Substitutions in an antibody Fv modelled against a Bacteroidia acyl-CoA thioesterase

Target, acyl-CoA thioesterase from Bacteroidia: MMKFNHSLPVQIRFNDTDPAQHVNNSVYQEYLDLGRLAYFRKVMGRTMVFNDLSLVIASIKIDFFKPVLLSDRIRVETRITTLGNKSLEMVQQVVRAGEEEPCAVGTTVLVCFDYRHQRSEVIPERWREKINRFEGAV

Starting Fv, with heavy (HC) and light (LC) chains each numbered sequentially: VH: QVQLVQSGAEVKKPGSSVKVSCKASGGLDSDVAVGWVRQAPGQGLEWMGVIFLMFNFADYPQRFQGRVTITADESTATAYMELRSLRSDDTAVYYCARESIYITSGDYDEYWGQGTLVTVSS VL: DIQMTQSPSSLSASVGDRVTITCRASDMYGYKLNWYQHKPGEAPKLLIYSAIFLHTGVPSRFSGSGSGTDFTLTINNLQPEDFATYYCQQDIFTPRSFGGGTKVEIK

All structures and effects on binding were computed by structure prediction, and none was measured.

The first variant combined HC I101T with LC I92L. HC Ile101 in CDR-H3 lay against target Ala58 and Ser59 and made backbone hydrogen bonds to Ser59 and Ile60, while LC Ile92 in CDR-L3 touched target Thr81 and Val91. With both substitutions, predicted binding came out stronger, and the variant became the parent sequence. HC Thr101 kept the backbone pairing with Ile60. LC Leu92 added contact with target Met2 and a backbone hydrogen bond to Thr81, which may have helped, although neither substitution was tested alone.

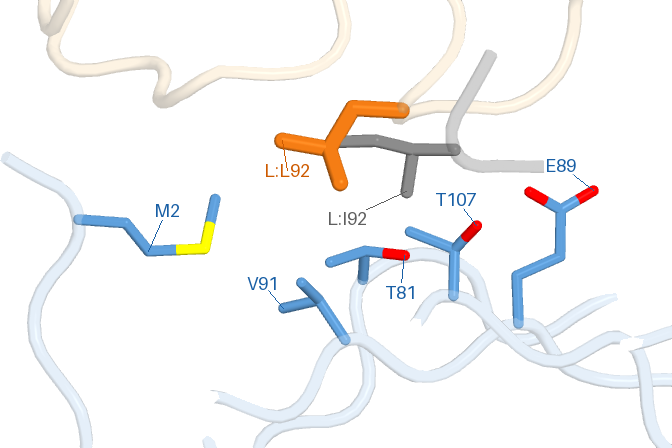
LC I92L near target Met2, Thr81 and Val91, with the old side chain gray, the new one orange and target residues blue. Only one of the repeated predictions is pictured each time, with dashes for its possible hydrogen bonds; the description keeps to bonds found in a majority of the models.

In LC Y29D/F53W, Tyr29 of CDR-L1 had grazed target Met2, and Phe53 of CDR-L2 had rested on target Asp63, Phe64 and Phe65. The pair was predicted to make a poorer binder than the parent sequence. LC Asp29 hydrogen-bonded to the backbone of Met1 and Met2, and LC Trp53 to that of Phe64, but these bonds apparently did not offset the lost aromatic packing.

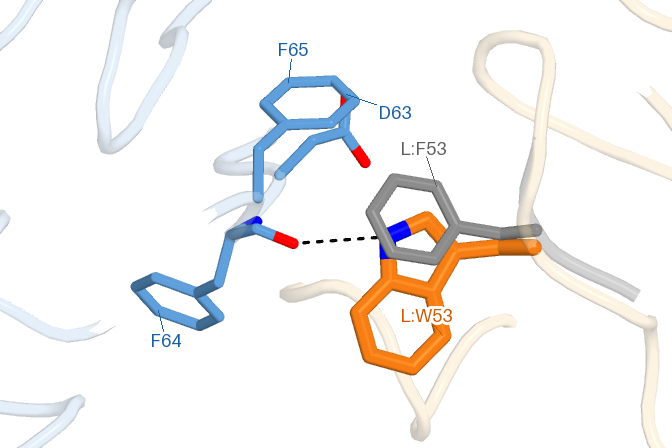
LC F53W beside target Asp63, Phe64 and Phe65.

LC F93K replaced a CDR-L3 ring that contacted target Met2 and Thr81. Predicted affinity was higher, and the substitution was carried forward. LC Lys93 stayed against Thr81 and hydrogen-bonded to its backbone. LC Thr94 traded its contacts with target Thr82 for a backbone hydrogen bond to Glu89, and LC Leu92 lost its bond to Thr81. A flexible polar side chain may have suited this partly polar surface better.

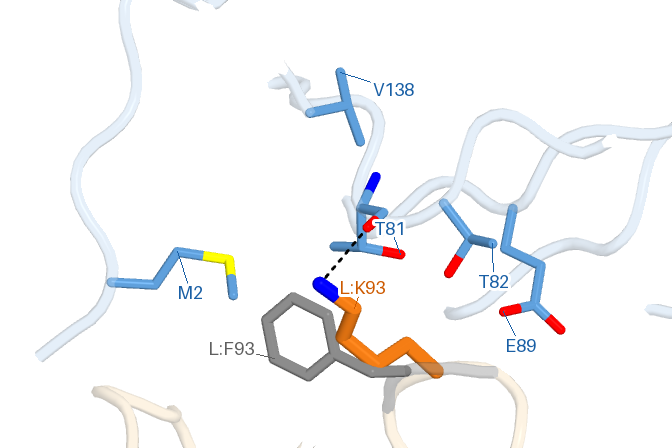
LC F93K with target Met2, Thr81, Thr82 and Glu89.

LC Y31R altered a CDR-L1 tyrosine that lay on target Phe65 and Pro102 and hydrogen-bonded to Glu101. In the model, it left the Fv worse at binding the target. LC Arg31 formed a salt bridge with Glu101 but lost Pro102, and LC Leu92 came away from target Thr81 and Val91. The charge pair probably could not replace a ring that provided both packing and a hydrogen bond.

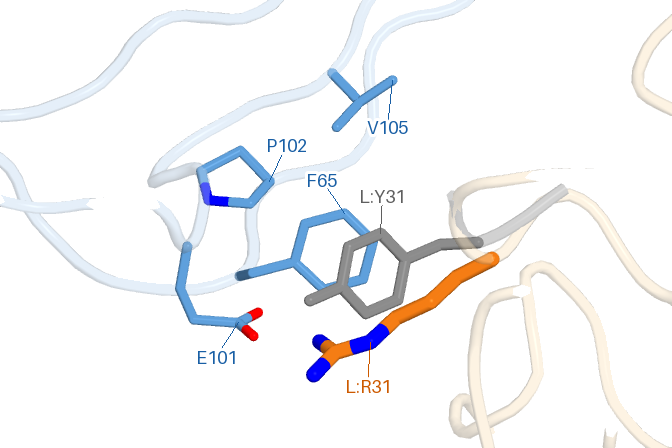
LC Y31R with target Phe65, Glu101 and Pro102.

HC F57H/Y102S was combined with LC F53H. HC Phe57 in CDR-H2 had covered target Lys86, Ser87 and Val111, HC Tyr102 had touched target Ile60 and hydrogen-bonded to Gln29, and LC Phe53 had rested on target Asp63 and Phe65. According to the model, the combination likely diminished binding greatly. No reliable complex was obtained. Making three aromatic residues smaller and more polar plausibly removed too much packing.

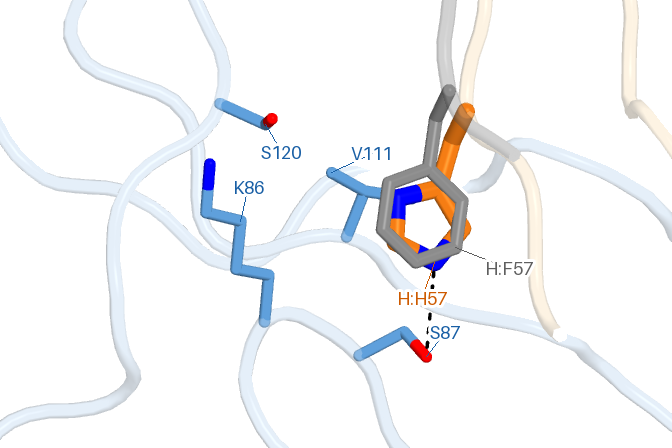
HC F57H with target Lys86, Ser87 and Val111.

LC Y31M/S50E changed Tyr31, with its contacts to target Phe65, Glu101 and Pro102, and Ser50 of CDR-L2, which hydrogen-bonded to target Asp63. The variant ranked far below the parent sequence for predicted binding and could not be placed with confidence. Methionine lacks the tyrosine hydroxyl, and glutamate could have repelled Asp63.

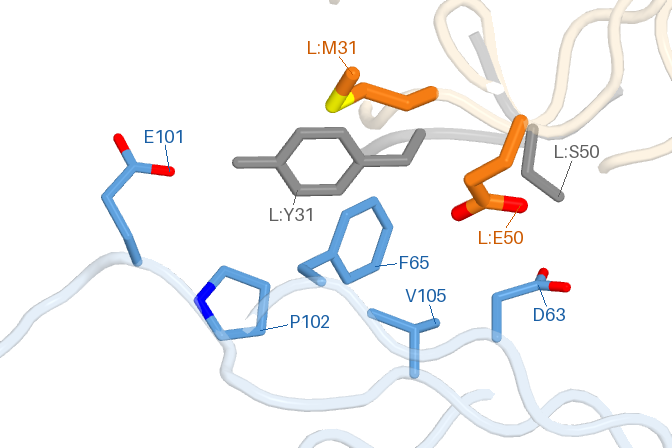
LC Y31M/S50E with target Asp63, Phe65, Glu101 and Pro102.

LC Y31W/K93I replaced the same tyrosine along with the lysine bonded to the backbone of target Thr81. Computed binding came out weaker. LC Trp31 reached target Val105 in addition to Phe65 and Pro102, and LC Ile93 touched target Thr81 and Thr82. However, the hydrogen bonds to Glu101 and Thr81 disappeared, suggesting that extra nonpolar contact was a poor exchange.

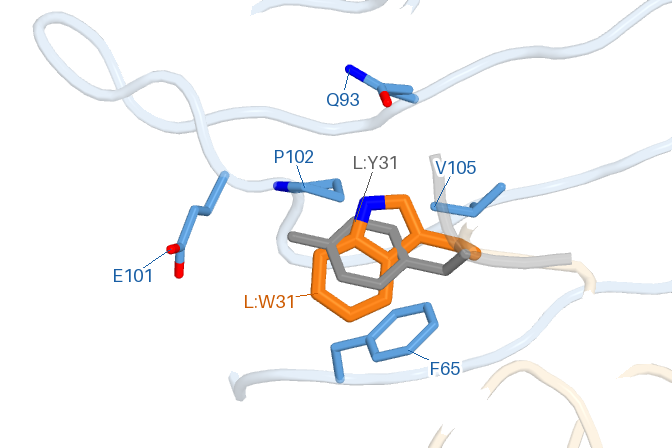
LC Y31W with target Phe65, Glu101, Pro102 and Val105.

HC T101V was paired with LC Y49L/S50R. HC Thr101 had contacted target Ser59 and the Ile60 backbone, framework LC Tyr49 had brushed target Asp63, and LC Ser50 had hydrogen-bonded to it. The result was predicted to be a much poorer binder, with no dependable binding orientation. Arginine complements Asp63 in charge but may have been too large, though the other substitutions could equally have been responsible.

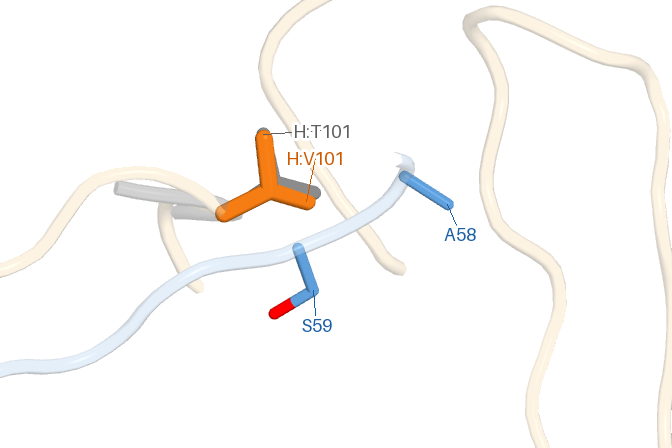
HC T101V beside target Ala58 and Ser59.

The next variant joined HC F52I/F57Y to LC L92M. In CDR-H2, Phe52 had covered target Ala58, Ser59 and Val109, and Phe57 target Lys86, Ser87 and Val111. LC Leu92 had touched target Met2, Thr81 and Val91. Predicted affinity was far lower. HC Ile52 retained only Ala58, HC Tyr57 hydrogen-bonded to Ser87 but left Lys86, and LC Met92 lost Thr81. LC Lys93 also left Thr81, and LC Arg96 lost a salt bridge to target Glu89. Thinner packing across both chains was a likely cause.

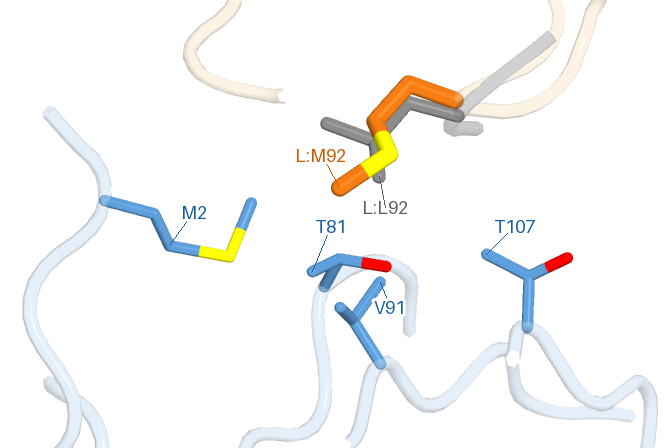
LC L92M with target Met2, Thr81 and Val91.

HC M54R with LC M28K introduced positive charges at the periphery, where HC Met54 had no stable target contact and LC Met28 only skimmed target Met1. In the model, the Fv appeared no better or worse at binding, and the parent sequence was retained. Neither new residue found a partner. Some contacts elsewhere lapsed, including the salt bridge from LC Arg96 to target Glu89, without evident cost.

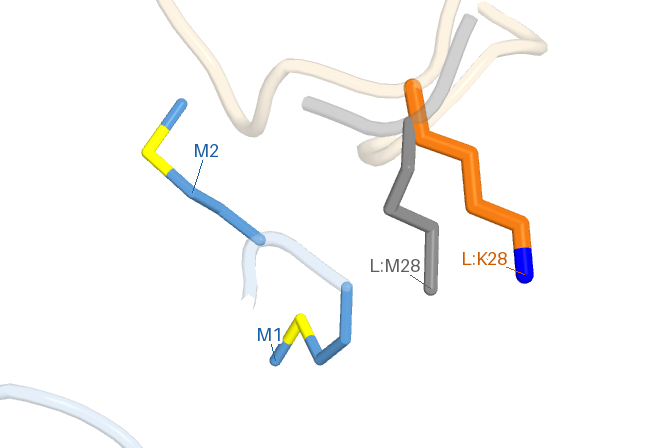
LC M28K near target Met1 and Met2.

HC E99D/T101M was combined with LC Y29L. HC Glu99 had formed a salt bridge with target Lys61, HC Thr101 had contacted target Ser59 and Ile60, and LC Tyr29 had lightly touched target Met1 and Met2. The model indicated that binding was likely diminished. HC Asp99 kept the salt bridge, HC Met101 added target Ala58, and LC Leu29 still grazed Met2, so the contacts did not explain the decline.

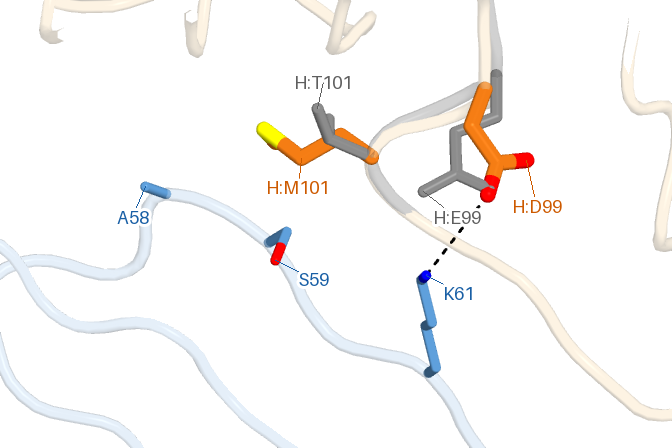
HC E99D/T101M with target Ala58, Ser59 and Lys61.

HC S105T and LC D91E each added one carbon. HC Ser105 in CDR-H3 had touched target Asp63 and hydrogen-bonded to the backbone of Ile62 and Phe64, while LC Asp91 had paired with target Lys61. The variant ranked far lower for predicted binding. LC Glu91 kept the salt bridge, but HC Thr105 made no lasting contact, and HC Ile103 lost its hold on target Ile60 and Lys61. The added bulk at either site may have displaced CDR-H3 from the target strand.

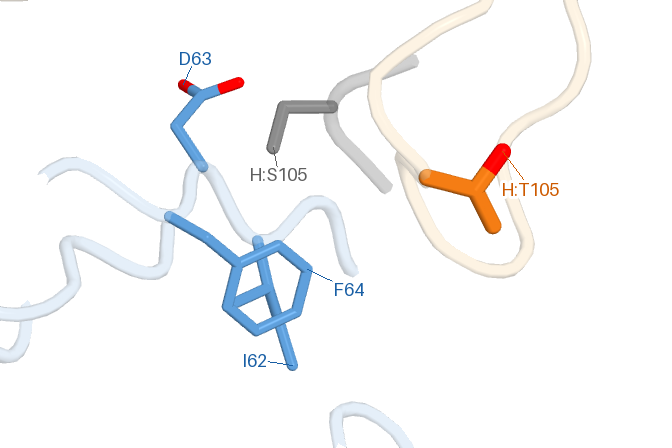
HC S105T with target Ile62, Asp63 and Phe64.

LC R96N removed the CDR-L3 arginine that formed a salt bridge with target Glu89. Predicted binding came out far weaker, and no confident complex emerged. Because that bridge had lapsed harmlessly in another variant, the arginine may also have supported the surrounding loops.

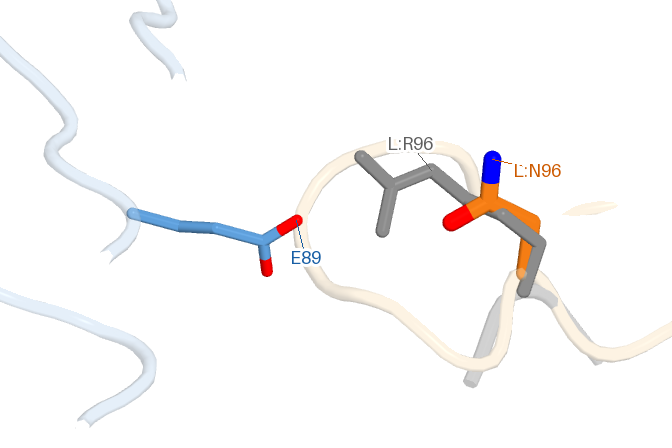
LC R96N near target Glu89, with the variant laid onto the earlier design's pose.

LC Y49D changed the framework tyrosine that made marginal contact with target Asp63. It was predicted to give a much poorer binder than the parent sequence, with an uncertain placement. A carboxylate near Asp63 could have been repulsive, or the ring may have braced neighbouring loops.

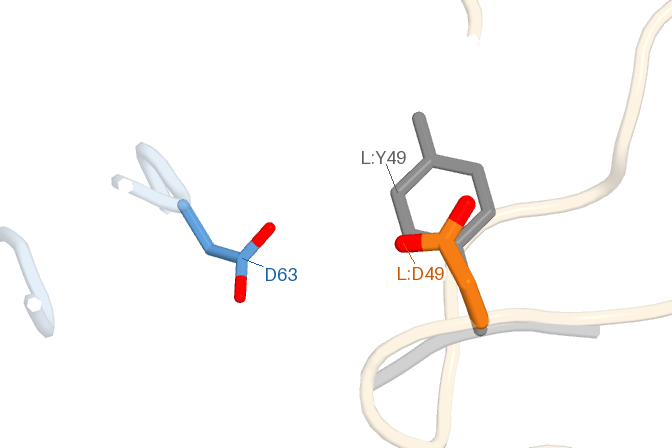
LC Y49D near target Asp63, with the variant laid onto the earlier design's pose.

HC F55V/I103S/G106A spanned two loops. Phe55 in CDR-H2 had lain on target Val56, Ile57, Ala58 and Phe113. In CDR-H3, Ile103 had touched target Lys61 and paired with the backbone of Ile60 and Ile62, while Gly106 had no consistent contact. Predicted affinity was higher, and this variant became the parent sequence. HC Val55 sat against target Val56, Val111 and Phe113, HC Ser103 preserved both backbone bonds, and HC Ala106 brushed target Asn25. Smaller side chains may have seated the loops better, but LC Leu92 and Lys93 lost contacts, and the source of the gain was unclear.

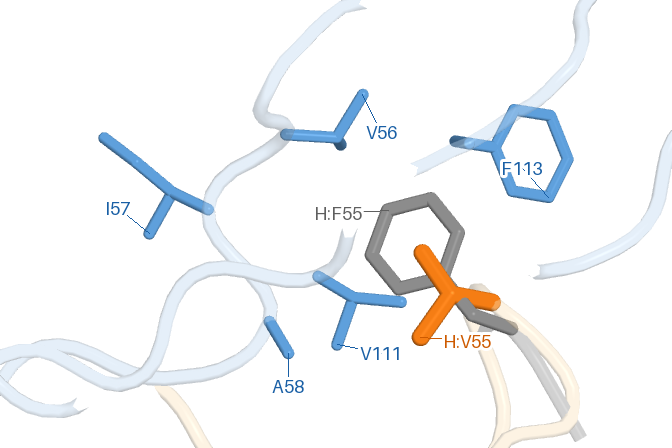
HC F55V with target Val56, Ile57, Ala58, Val111 and Phe113.

HC N56D with LC G30E placed acidic residues at two positions that had lacked stable target contacts. In the model, the pair left the Fv worse at binding. HC Asp56 remained unengaged, while LC Glu30 lay close to target Glu101, suggesting repulsion. HC Val55 also lost target Val56, and HC Thr101 lost a backbone hydrogen bond to target Ser59.

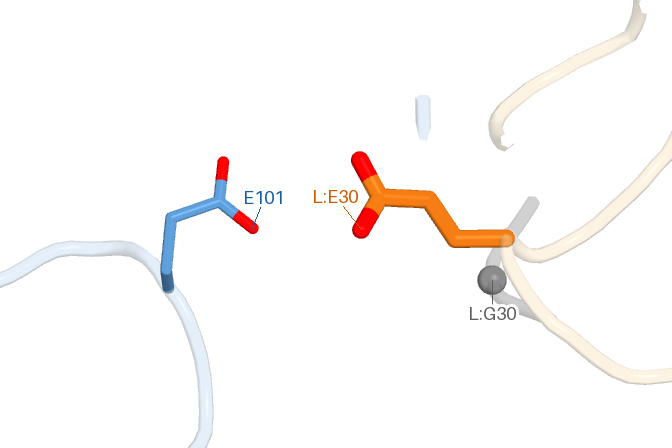
LC G30E near target Glu101.

HC F57Y/S103N was combined with LC Y29R. HC Phe57 had covered target Lys86, Ser87 and Val111, HC Ser103 had paired with the backbone of target Ile60 and Ile62, and LC Tyr29 had rested on target Met2. By the model's account, binding was likely much diminished. All three replacements kept those contacts, but HC Thr104 lost target Phe64, and HC Ser105 lost Asp63 and its backbone bond to Ile62. Loosening of this stretch of CDR-H3 probably contributed.

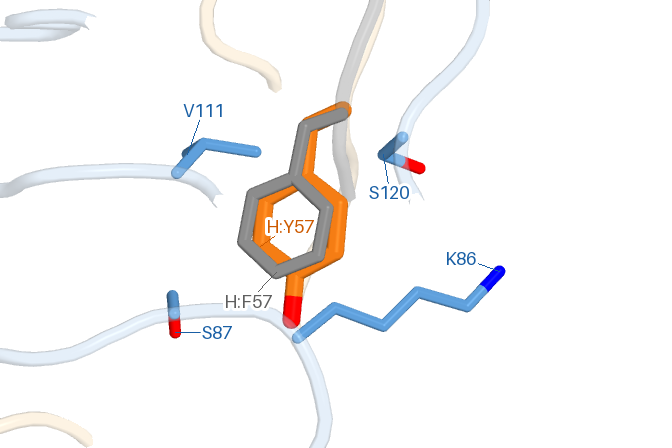
HC F57Y with target Lys86, Ser87 and Val111.

The best design carried HC F55V/I101T/I103S/G106A and LC I92L/F93K. It had a confidently modelled interface and ranked far above the starting Fv for predicted binding.

Final sequence: VH: QVQLVQSGAEVKKPGSSVKVSCKASGGLDSDVAVGWVRQAPGQGLEWMGVIFLMVNFADYPQRFQGRVTITADESTATAYMELRSLRSDDTAVYYCARESTYSTSADYDEYWGQGTLVTVSS VL: DIQMTQSPSSLSASVGDRVTITCRASDMYGYKLNWYQHKPGEAPKLLIYSAIFLHTGVPSRFSGSGSGTDFTLTINNLQPEDFATYYCQQDLKTPRSFGGGTKVEIK

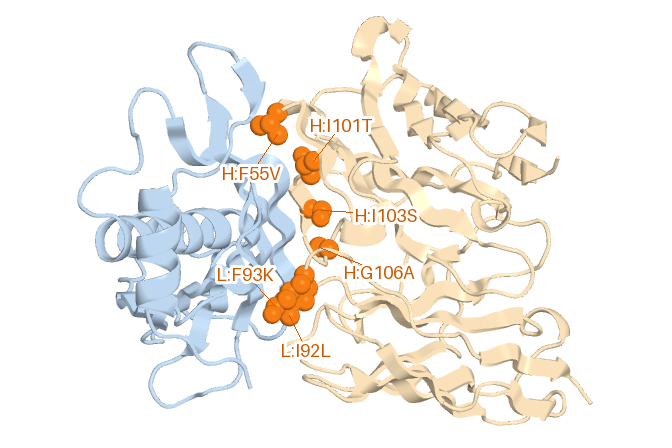
The final complex, with the target pale blue, the binder pale orange and side chains that differ from the start as orange spheres.

Overall, the predictions favored a CDR-H3 that paired backbone to backbone with target Ile60 and Ile62, using small polar residues at HC 101, 103 and 105 and tyrosine at HC 102. They favored phenylalanine at HC 52 and 57 and valine at HC 55 over the patch around target Ala58, Val109, Val111 and Phe113. Target Lys61 was met by acidic HC Glu99 and LC Asp91, Asp63 by LC Lys32 and Ser50, and Phe65 by LC Tyr31, Ile52 and Phe53. Many of these preferences rested on combined substitutions. Single substitutions supported lysine at LC 93, tyrosine at LC 31 and 49, and arginine at LC 96, even though that arginine lay near target Lys61 in the final model. The predictions disfavored acidic residues near target Asp63 or Glu101, changes that loosened the CDR-H3 pairing, and giving up aromatic packing for an isolated polar contact.